# Nanobody substitutions at the surface of an Erwinia RelE/ParE toxin

The site on this type II toxin-antitoxin system RelE/ParE family toxin from Erwinia posed a mixed chemical problem. Hydrophobic helical side chains lay among acidic and basic ones, beside a strand with backbone groups available for hydrogen bonding. A binder had to cover the nonpolar surface while accommodating the charges around it. All structures and binding outcomes described here were computed, not measured.

Target sequence: MTQGKRIKLTPKARDDLKDIFSYGVSHYGEVAADADIDRIFTALDMLKHHEIGQRRAEVGENMFSLVAAEHLLFFRPEYEDILVVRVLHHSRDVKRQQHWF

Starting nanobody (VHH): QVQLQESGGGLVQAGGSLRLSCAASGNTFSIAAMGWYRQAPGKERELVASIIGYSIKDYADSVKGRFTISRDNAKNTVYLQMNSLKPEDTAVYYCAAISLFYAVSLELEAEDYQYWGQGTQVTVSS

In silico complex, binder last:
């Protein structure tokens, strides 16, 4: 296997992870919140090595999503990187919310 | 706000084993990744092994198959099991950590890590 692409996170994606962790701590406790973050990182690692995900043209050109537990990873494949743009709870209605990206 | 303390270093004969531990204290619940680096005299500090979360592990080629990184359930302690030790493994071993809120990519390099321990000496004799 040749090396996969590098995973980069936008400032918004990093803020999303902070929000997910903070929410989880408040509602489920620190251990559960930490486990949620681990599942998201595991999904990001899969993205390095596999061309997976669903095209999401409704939220932007060259935008894709991948399910990670209770969240969706929104990302753009680039030449050498995969740019993670957002990490949003799967219940969020992203239709007509293109400014979120 | 996070302090790291290594332990488990020492003198061991070639072919032997050691287990290093790195205990984190302070605001540890936000730590996304921890790693082990080593530095031999006259050489640059180099990655030995890293772990993101509990399961995303990376190893230097020189230690693959011999060393295993793991992390406890509370993510407060990381371990390095070192088997089949060689004189070339002689170095000061440093623990490093980075918080979730500071990481900009999953491809971490030494300068990305926020917290470092003081190091523990591992000496492998012939």
């Amino acid at each position: 296997m040749t090396q996969g692409k590098r995973i980069k996170l936008t400032p918004k994606a990093r803020d999303d992870l902070k929000d997910i962790f903070s929410y989880g701590v408040s509602h489920y406790g620190e251990v559960a919140a930490d486990a949620d973050i681990d599942r998201i990182f595991t999904a990001l690692d899969m993205l390095k090595h596999h061309e997976i995900g669903q095209r999401r043209a409704e939220v932007g050109e060259n935008m894709f999503s991948l399910v990670a537990a209770e969240h969706l990873l929104f990302f753009r494949p680039e030449y050498e990187d995969i740019l993670v743009v957002r990490v949003l709870h799967h219940s969020r209605d992203v239709k007509r919310q293109q400014h979120w990206f | 706000q996070v302090q790291l303390q290594e332990s488990g270093g020492g003198l061991v004969q070639a072919g032997g084993s050691l287990r290093l531990s790195c205990a984190a204290s302070g605001n540890t619940f936000s730590i996304a990744a921890m790693g082990w680096y080593r530095q031999a005299p006259g050489k640059e500090r180099e990655l030995v092994a890293s772990i993101i979360g509990y399961s995303i592990k990376d190893y230097a080629d020189s230690v693959k198959g011999r060393f295993t990184i793991s992390r406890d359930n509370a993510k407060n302690t990381v371990y390095l099991q070192m088997n089949s030790l060689k004189p070339e493994d002689t170095a000061v071993y440093y623990c490093a950590a980075i918080s979730l809120f500071y990481a900009v990519s999953l491809e971490l390099e030494a300068e990305d890590y926020q917290y470092w321990g003081q190091g523990t000496q591992v000496t492998v004799s012939s």

Residues were numbered sequentially along each chain, not by an antibody scheme; those not labelled as the target's belong to the nanobody. Each round was compared with the parent, the best design up to that point.

At the start, CDR1 rested against target F21 and E30, and CDR2 lay over target D38, F41 and D45. CDR3 placed L100 and L106 on hydrophobic patches and paired its backbone with target I7 and L9.

## 1. E107D

E107D ranked level with the parent and was not kept. Like glutamate, the shorter aspartate in CDR3 touched target R6, hydrogen-bonded to the backbone of target I7 and formed a salt bridge with target K48. Either acid apparently suited this basic patch.

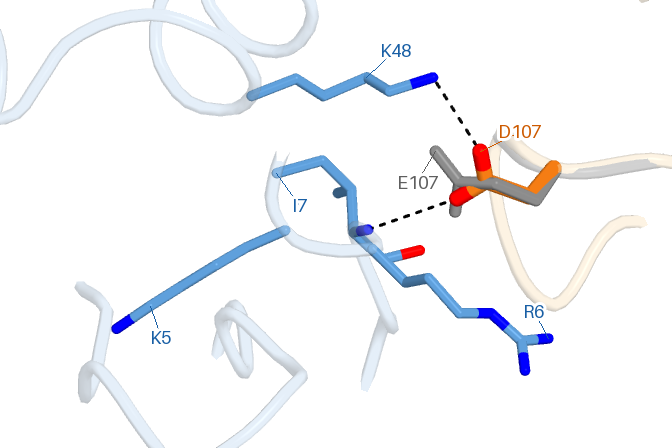
E107D near target K5, R6, I7 and K48, with the old side chain gray, the new one orange and target residues blue. Throughout, dashed lines are the polar contacts of just the one model drawn; the text counts only contacts that most of the models share.

## 2. D58N and V104A

Together, D58N and V104A ranked higher and entered the parent. Position 58 in CDR2 had no persistent target contact in either form. In CDR3, A104 kept the backbone hydrogen bond with target L9 but gave up valine's contact with target R14, while S105 gained a hydrogen bond to the backbone of target I7. Strand pairing may have improved, but neither substitution could be credited alone.

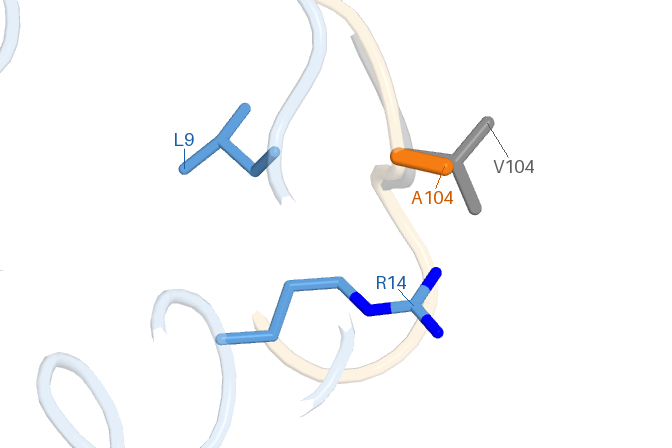
V104A beside target L9 and R14.

## 3. G53K

G53K raised the ranking and was carried forward. Glycine in CDR2 had only grazed target D38 and F41; lysine lay along target I37, D38 and F41 and formed a salt bridge with target D34. F29 also reached target D34, although Y54 lost its backbone hydrogen bond to target D38. The added coverage of the helix, and perhaps the charge pairing, plausibly outweighed that loss.

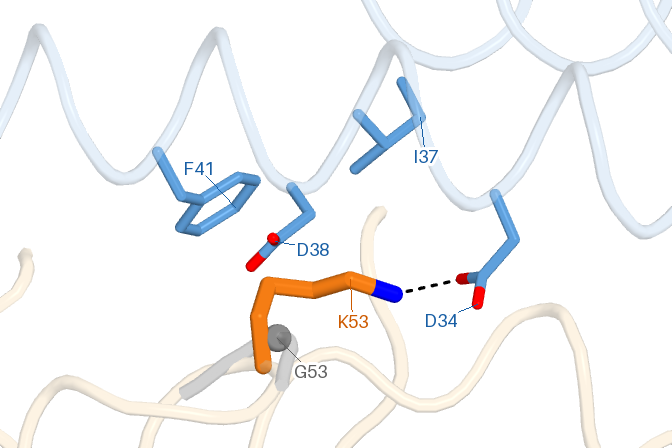
G53K with target D34, I37, D38 and F41.

## 4. I56W and A104D

The combination of I56W and A104D ranked far lower and was discarded. Isoleucine in CDR2 had covered target F41 and D45, whereas tryptophan met target K48 instead. D104 retained its backbone bond but lacked the target R14 contact that alanine showed in this parent. Y54, L100 and E107 each lost an interaction too, suggesting a broad disturbance from either substitution or both.

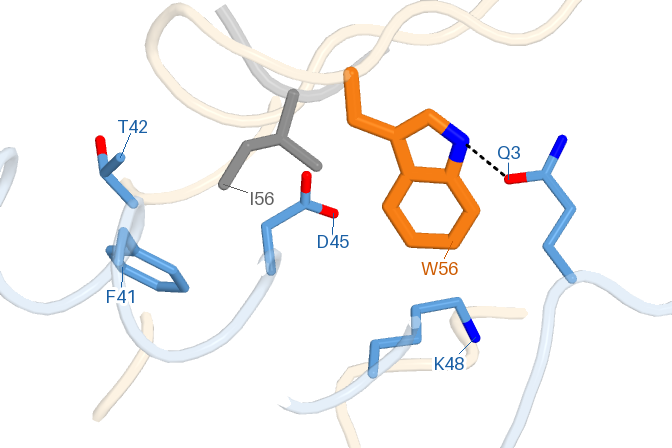
I56W among target F41, T42, D45 and K48.

## 5. F101V and S105Y

With F101V and S105Y in CDR3, the design ranked lower, so the parent stood. V101 preserved the contact with target K18 and added a backbone hydrogen bond to target R14. Y105 leaned on target R6 and K8 but lost serine's hydrogen bond to the backbone of target I7. That exchange may have been costly, though its effect was not isolated.

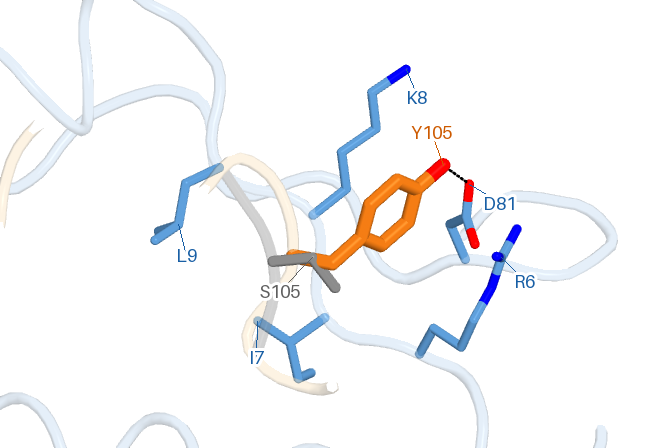
S105Y beside target R6, I7, K8 and L9.

## 6. Y102A

Y102A left the ranking essentially unchanged and was not adopted. The CDR3 tyrosine had no lasting target contact, and alanine merely brushed target R14. The aromatic ring appeared dispensable.

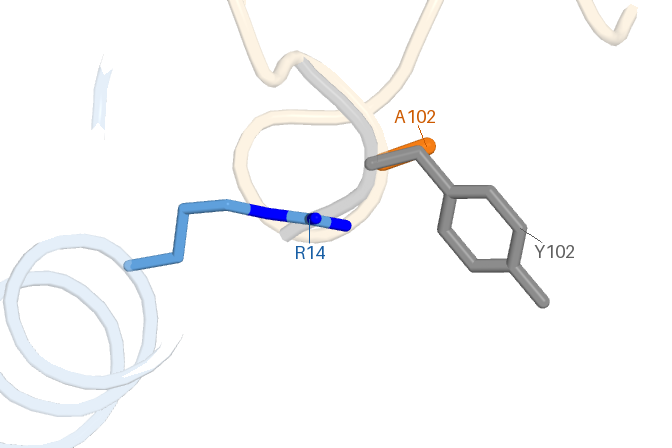
Y102A near target R14.

## 7. F101H and E107K

Pairing F101H with E107K sent the design far lower, and both were dropped. In the parent, F101 touched target K18, and E107 formed salt bridges with target R6 and K48. The variant could not be placed reliably on the target, so its contacts were unknown. Repulsion of lysine by the basic patch was a reasonable explanation, but histidine may also have contributed.

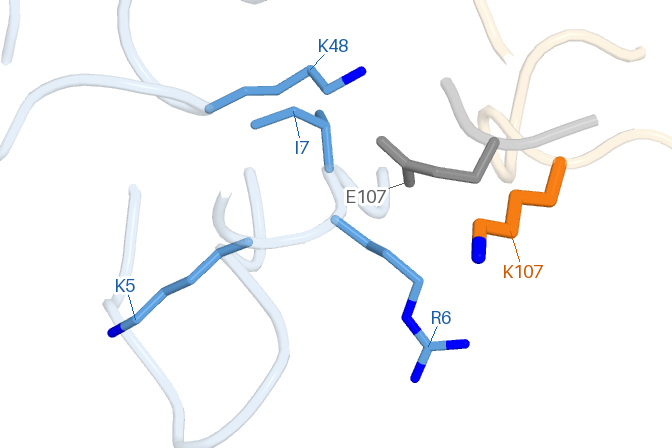
E107K with target K5, R6, I7 and K48.

## 8. I56A

I56A ranked below the parent and was rejected. Alanine still touched target D45 but no longer reached target F41. New hydrogen bonds, from the Y54 backbone to target D38 and from S55 to target T42, evidently did not compensate. The tryptophan in round 4 had also lost target F41, suggesting that isoleucine's fit against this ring mattered.

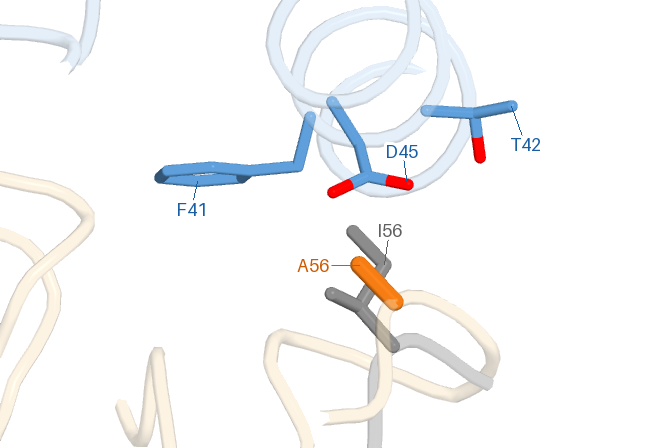
I56A beside target F41, T42 and D45.

## 9. A104W

A lower ranking followed A104W, and alanine was retained. Tryptophan kept both the backbone bond with target L9 and the contact with target R14, and additionally touched target K8. The contacts did not explain the decline, though a large ring may have been awkward beside the paired strands.

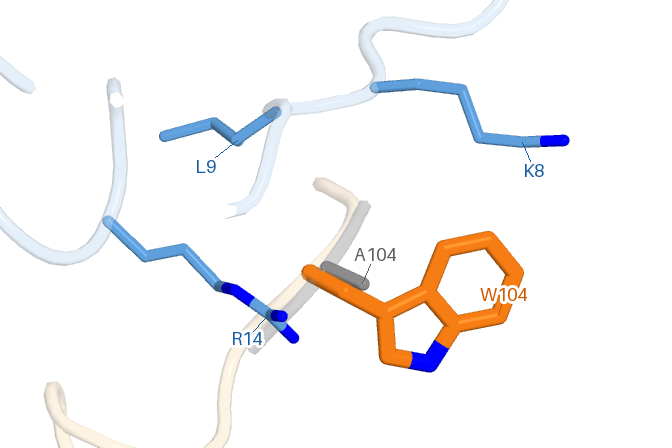
A104W with target K8, L9 and R14.

## 10. F101G

F101G ranked higher and became part of the parent. Removing the ring sacrificed the contact with target K18, but the backbones of G101 and Y102 both gained hydrogen bonds to target R14. Glycine permits backbone angles unfavorable to other residues, which may have let CDR3 settle against the arginine.

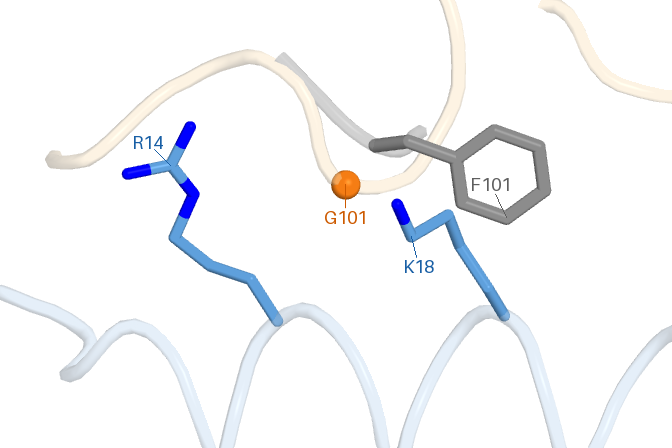
F101G near target R14 and K18.

## 11. F29L

The ranking held steady with F29L, which was not taken forward. Leucine met target F21 and E30 just as phenylalanine had, so this CDR1 position did not seem to require an aromatic ring.

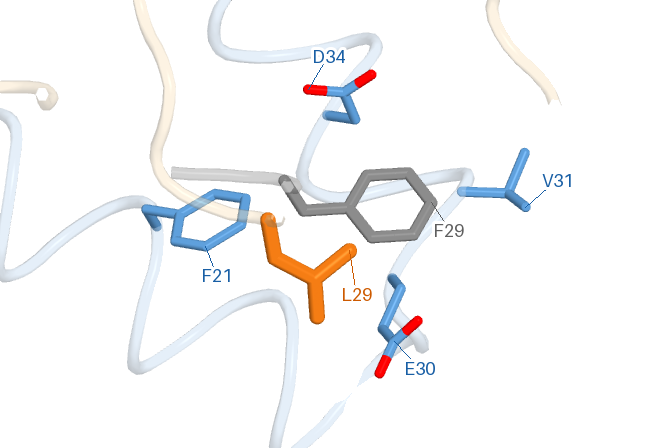
F29L with target F21, E30, V31 and D34.

## 12. A32L and A104V

A32L with A104V ranked about the same as the parent, and neither was kept. In CDR1, L32 made fuller contact with target F41 than alanine had, while K53 lost its own contact with that ring. V104 kept its backbone bond and touched target R14. S55 gained a hydrogen bond to target D38 and L106 reached target D45, but Y102 lost its bond to target R14. Gains and losses may have cancelled.

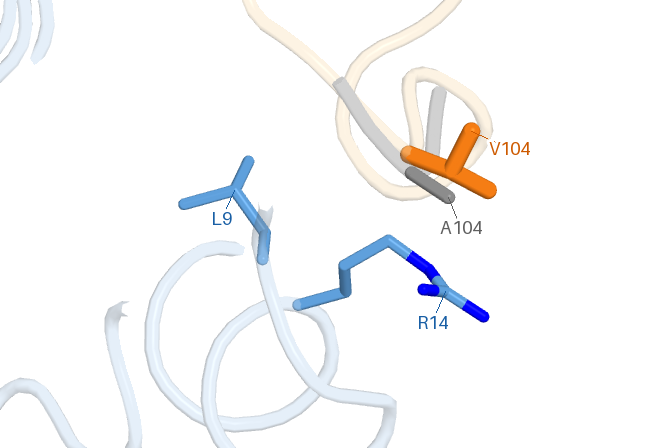
A104V beside target L9 and R14.

## 13. F29H

F29H made no appreciable difference to the ranking, and phenylalanine stayed. Histidine gave up target F21 but remained against target E30, now with a hydrogen bond. This part of the interface apparently accepted either polar or nonpolar contact.

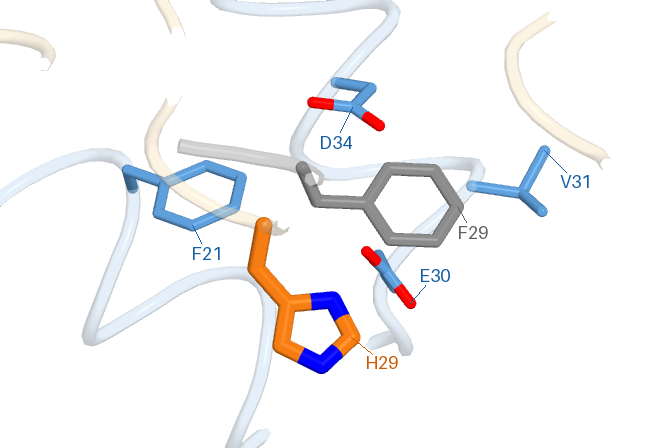
F29H with target F21, E30, V31 and D34.

## 14. G101Q and A104E

The design carrying G101Q and A104E ranked lower and was set aside. Both positions kept their backbone hydrogen bonds, and E104 touched target R14 without forming a salt bridge. Y54 bonded to target D38 and L106 reached target D45, but L100 lost target I37 and Y102 lost target R14. Either larger side chain could have shifted CDR3.

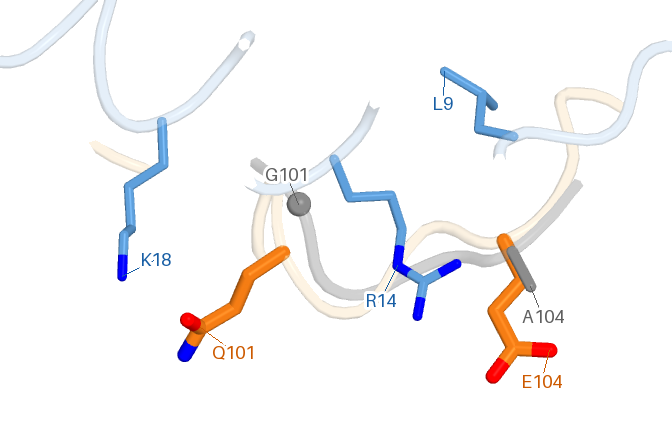
G101Q and A104E near target L9, R14 and K18.

## 15. Y102V

Y102V ranked alongside the parent and was not retained. Valine made the same hydrogen bond to target R14 as tyrosine, through its backbone. As in round 6, the side chain seemed to matter little.

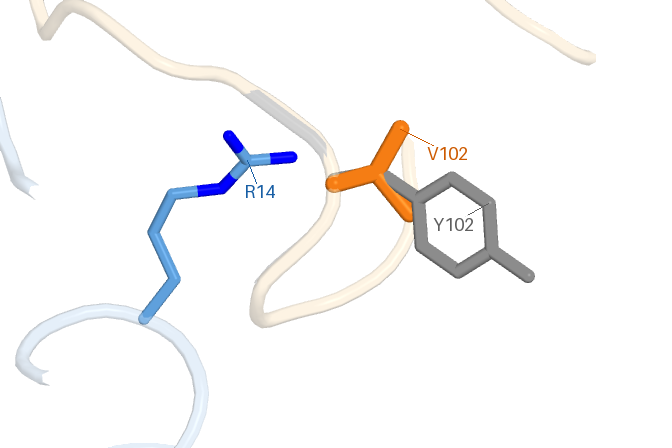
Y102V near target R14.

## 16. G101I

G101I ranked far lower, leaving glycine in place. Isoleucine kept the backbone bond to target R14 and touched target K18, and L106 gained target D45. However, L100 lost target F21, and Y102 lost its bond to target R14. The bond from position 101 was therefore insufficient by itself; a β-branched residue probably constrained the loop and disturbed the neighboring leucine.

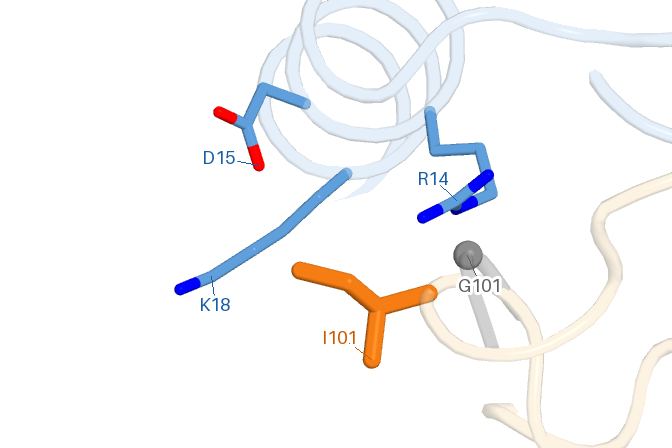
G101I with target R14, D15 and K18.

## 17. K53A and A103I

K53A and A103I together ranked higher, and both joined the parent. A53 still touched target D38 and F41, but gave up target I37 and the salt bridge with target D34. The Y54 backbone and both the backbone and side chain of S55 gained hydrogen bonds to target D38, while Y102 lost its bond to target R14.

In CDR3, A103 had only skimmed target L9 and R14, whereas isoleucine reached target F41. Closer seating of CDR2 and better burial of the ring were both plausible causes, and the round did not separate them.

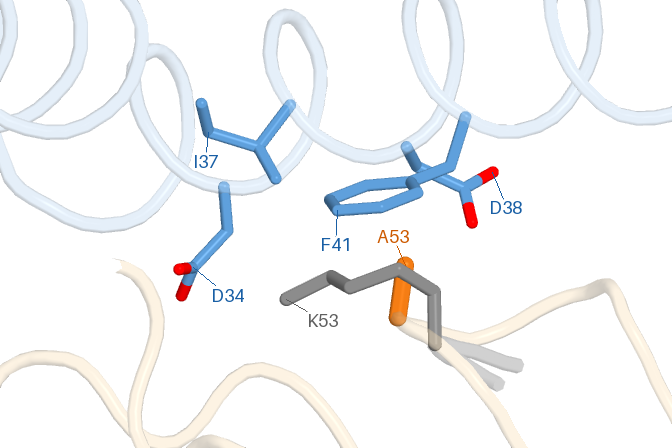
K53A with target D34, I37, D38 and F41.

## 18. I103Y

With I103Y the design ranked far lower, so isoleucine was kept. Tyrosine also touched target F41, and E107 gained contact with target K48, but I56 lost target T42 and G101 lost its bond to target R14. The larger, rigid ring probably fitted poorly and displaced its surroundings.

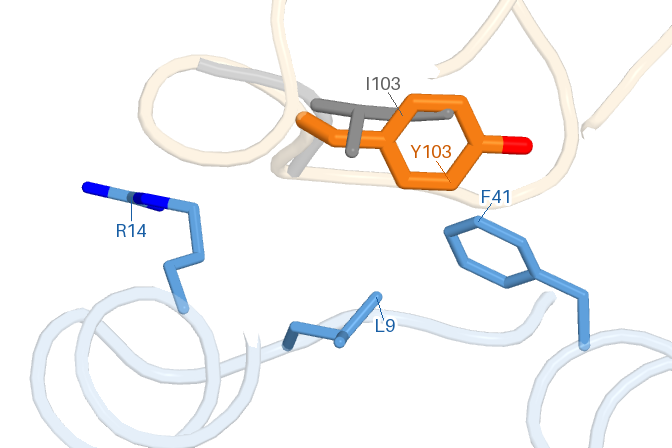
I103Y with target L9, R14 and F41.

## The final design and the target's preferences

The best design came from round 17. It carried G53A, D58N, F101G, A103I and V104A, ranked far higher than the start and had a confidently predicted interface.

Final nanobody: QVQLQESGGGLVQAGGSLRLSCAASGNTFSIAAMGWYRQAPGKERELVASIIAYSIKNYADSVKGRFTISRDNAKNTVYLQMNSLKPEDTAVYYCAAISLGYIASLELEAEDYQYWGQGTQVTVSS

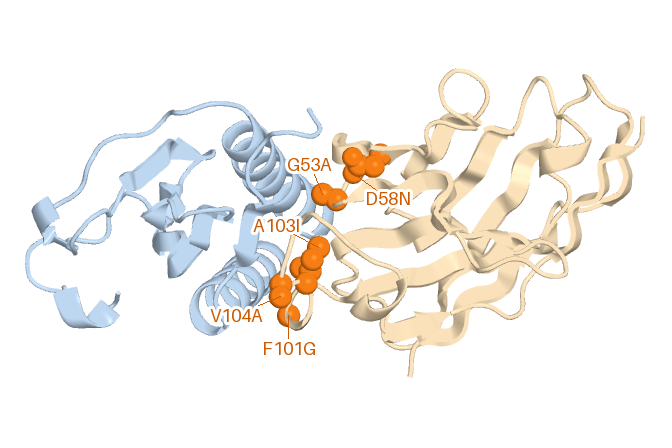
The final complex, with the target pale blue, the nanobody pale orange and side chains differing from the start as orange spheres.

The predictions favored aliphatic side chains around target F41, supplied by I52, A53, I56, L100, I103 and L106. L100 and L106, never varied, also covered target L17, F21 and I37, and target I7 and L44, respectively. Isoleucine was preferred to alanine at 56 and to tyrosine at 103.

The modelled polar contacts relied heavily on backbone groups. The favored pattern had glycine at 101 beside target R14, alanine or valine at 104 and serine at 105 along the target strand, and an acid at 107 facing target R6 and K48. Y54 and S55 bonded to target D38, with no need for lysine at 53 in the final design. Positions 29 and 102 were tolerant.

The clearest substitutions to avoid were isoleucine at 101, tyrosine at 103, tryptophan at 104 and alanine at 56. Tryptophan at 56, acids at 104, tyrosine at 105 and lysine at 107 were also suspect, although each was tested only alongside another change.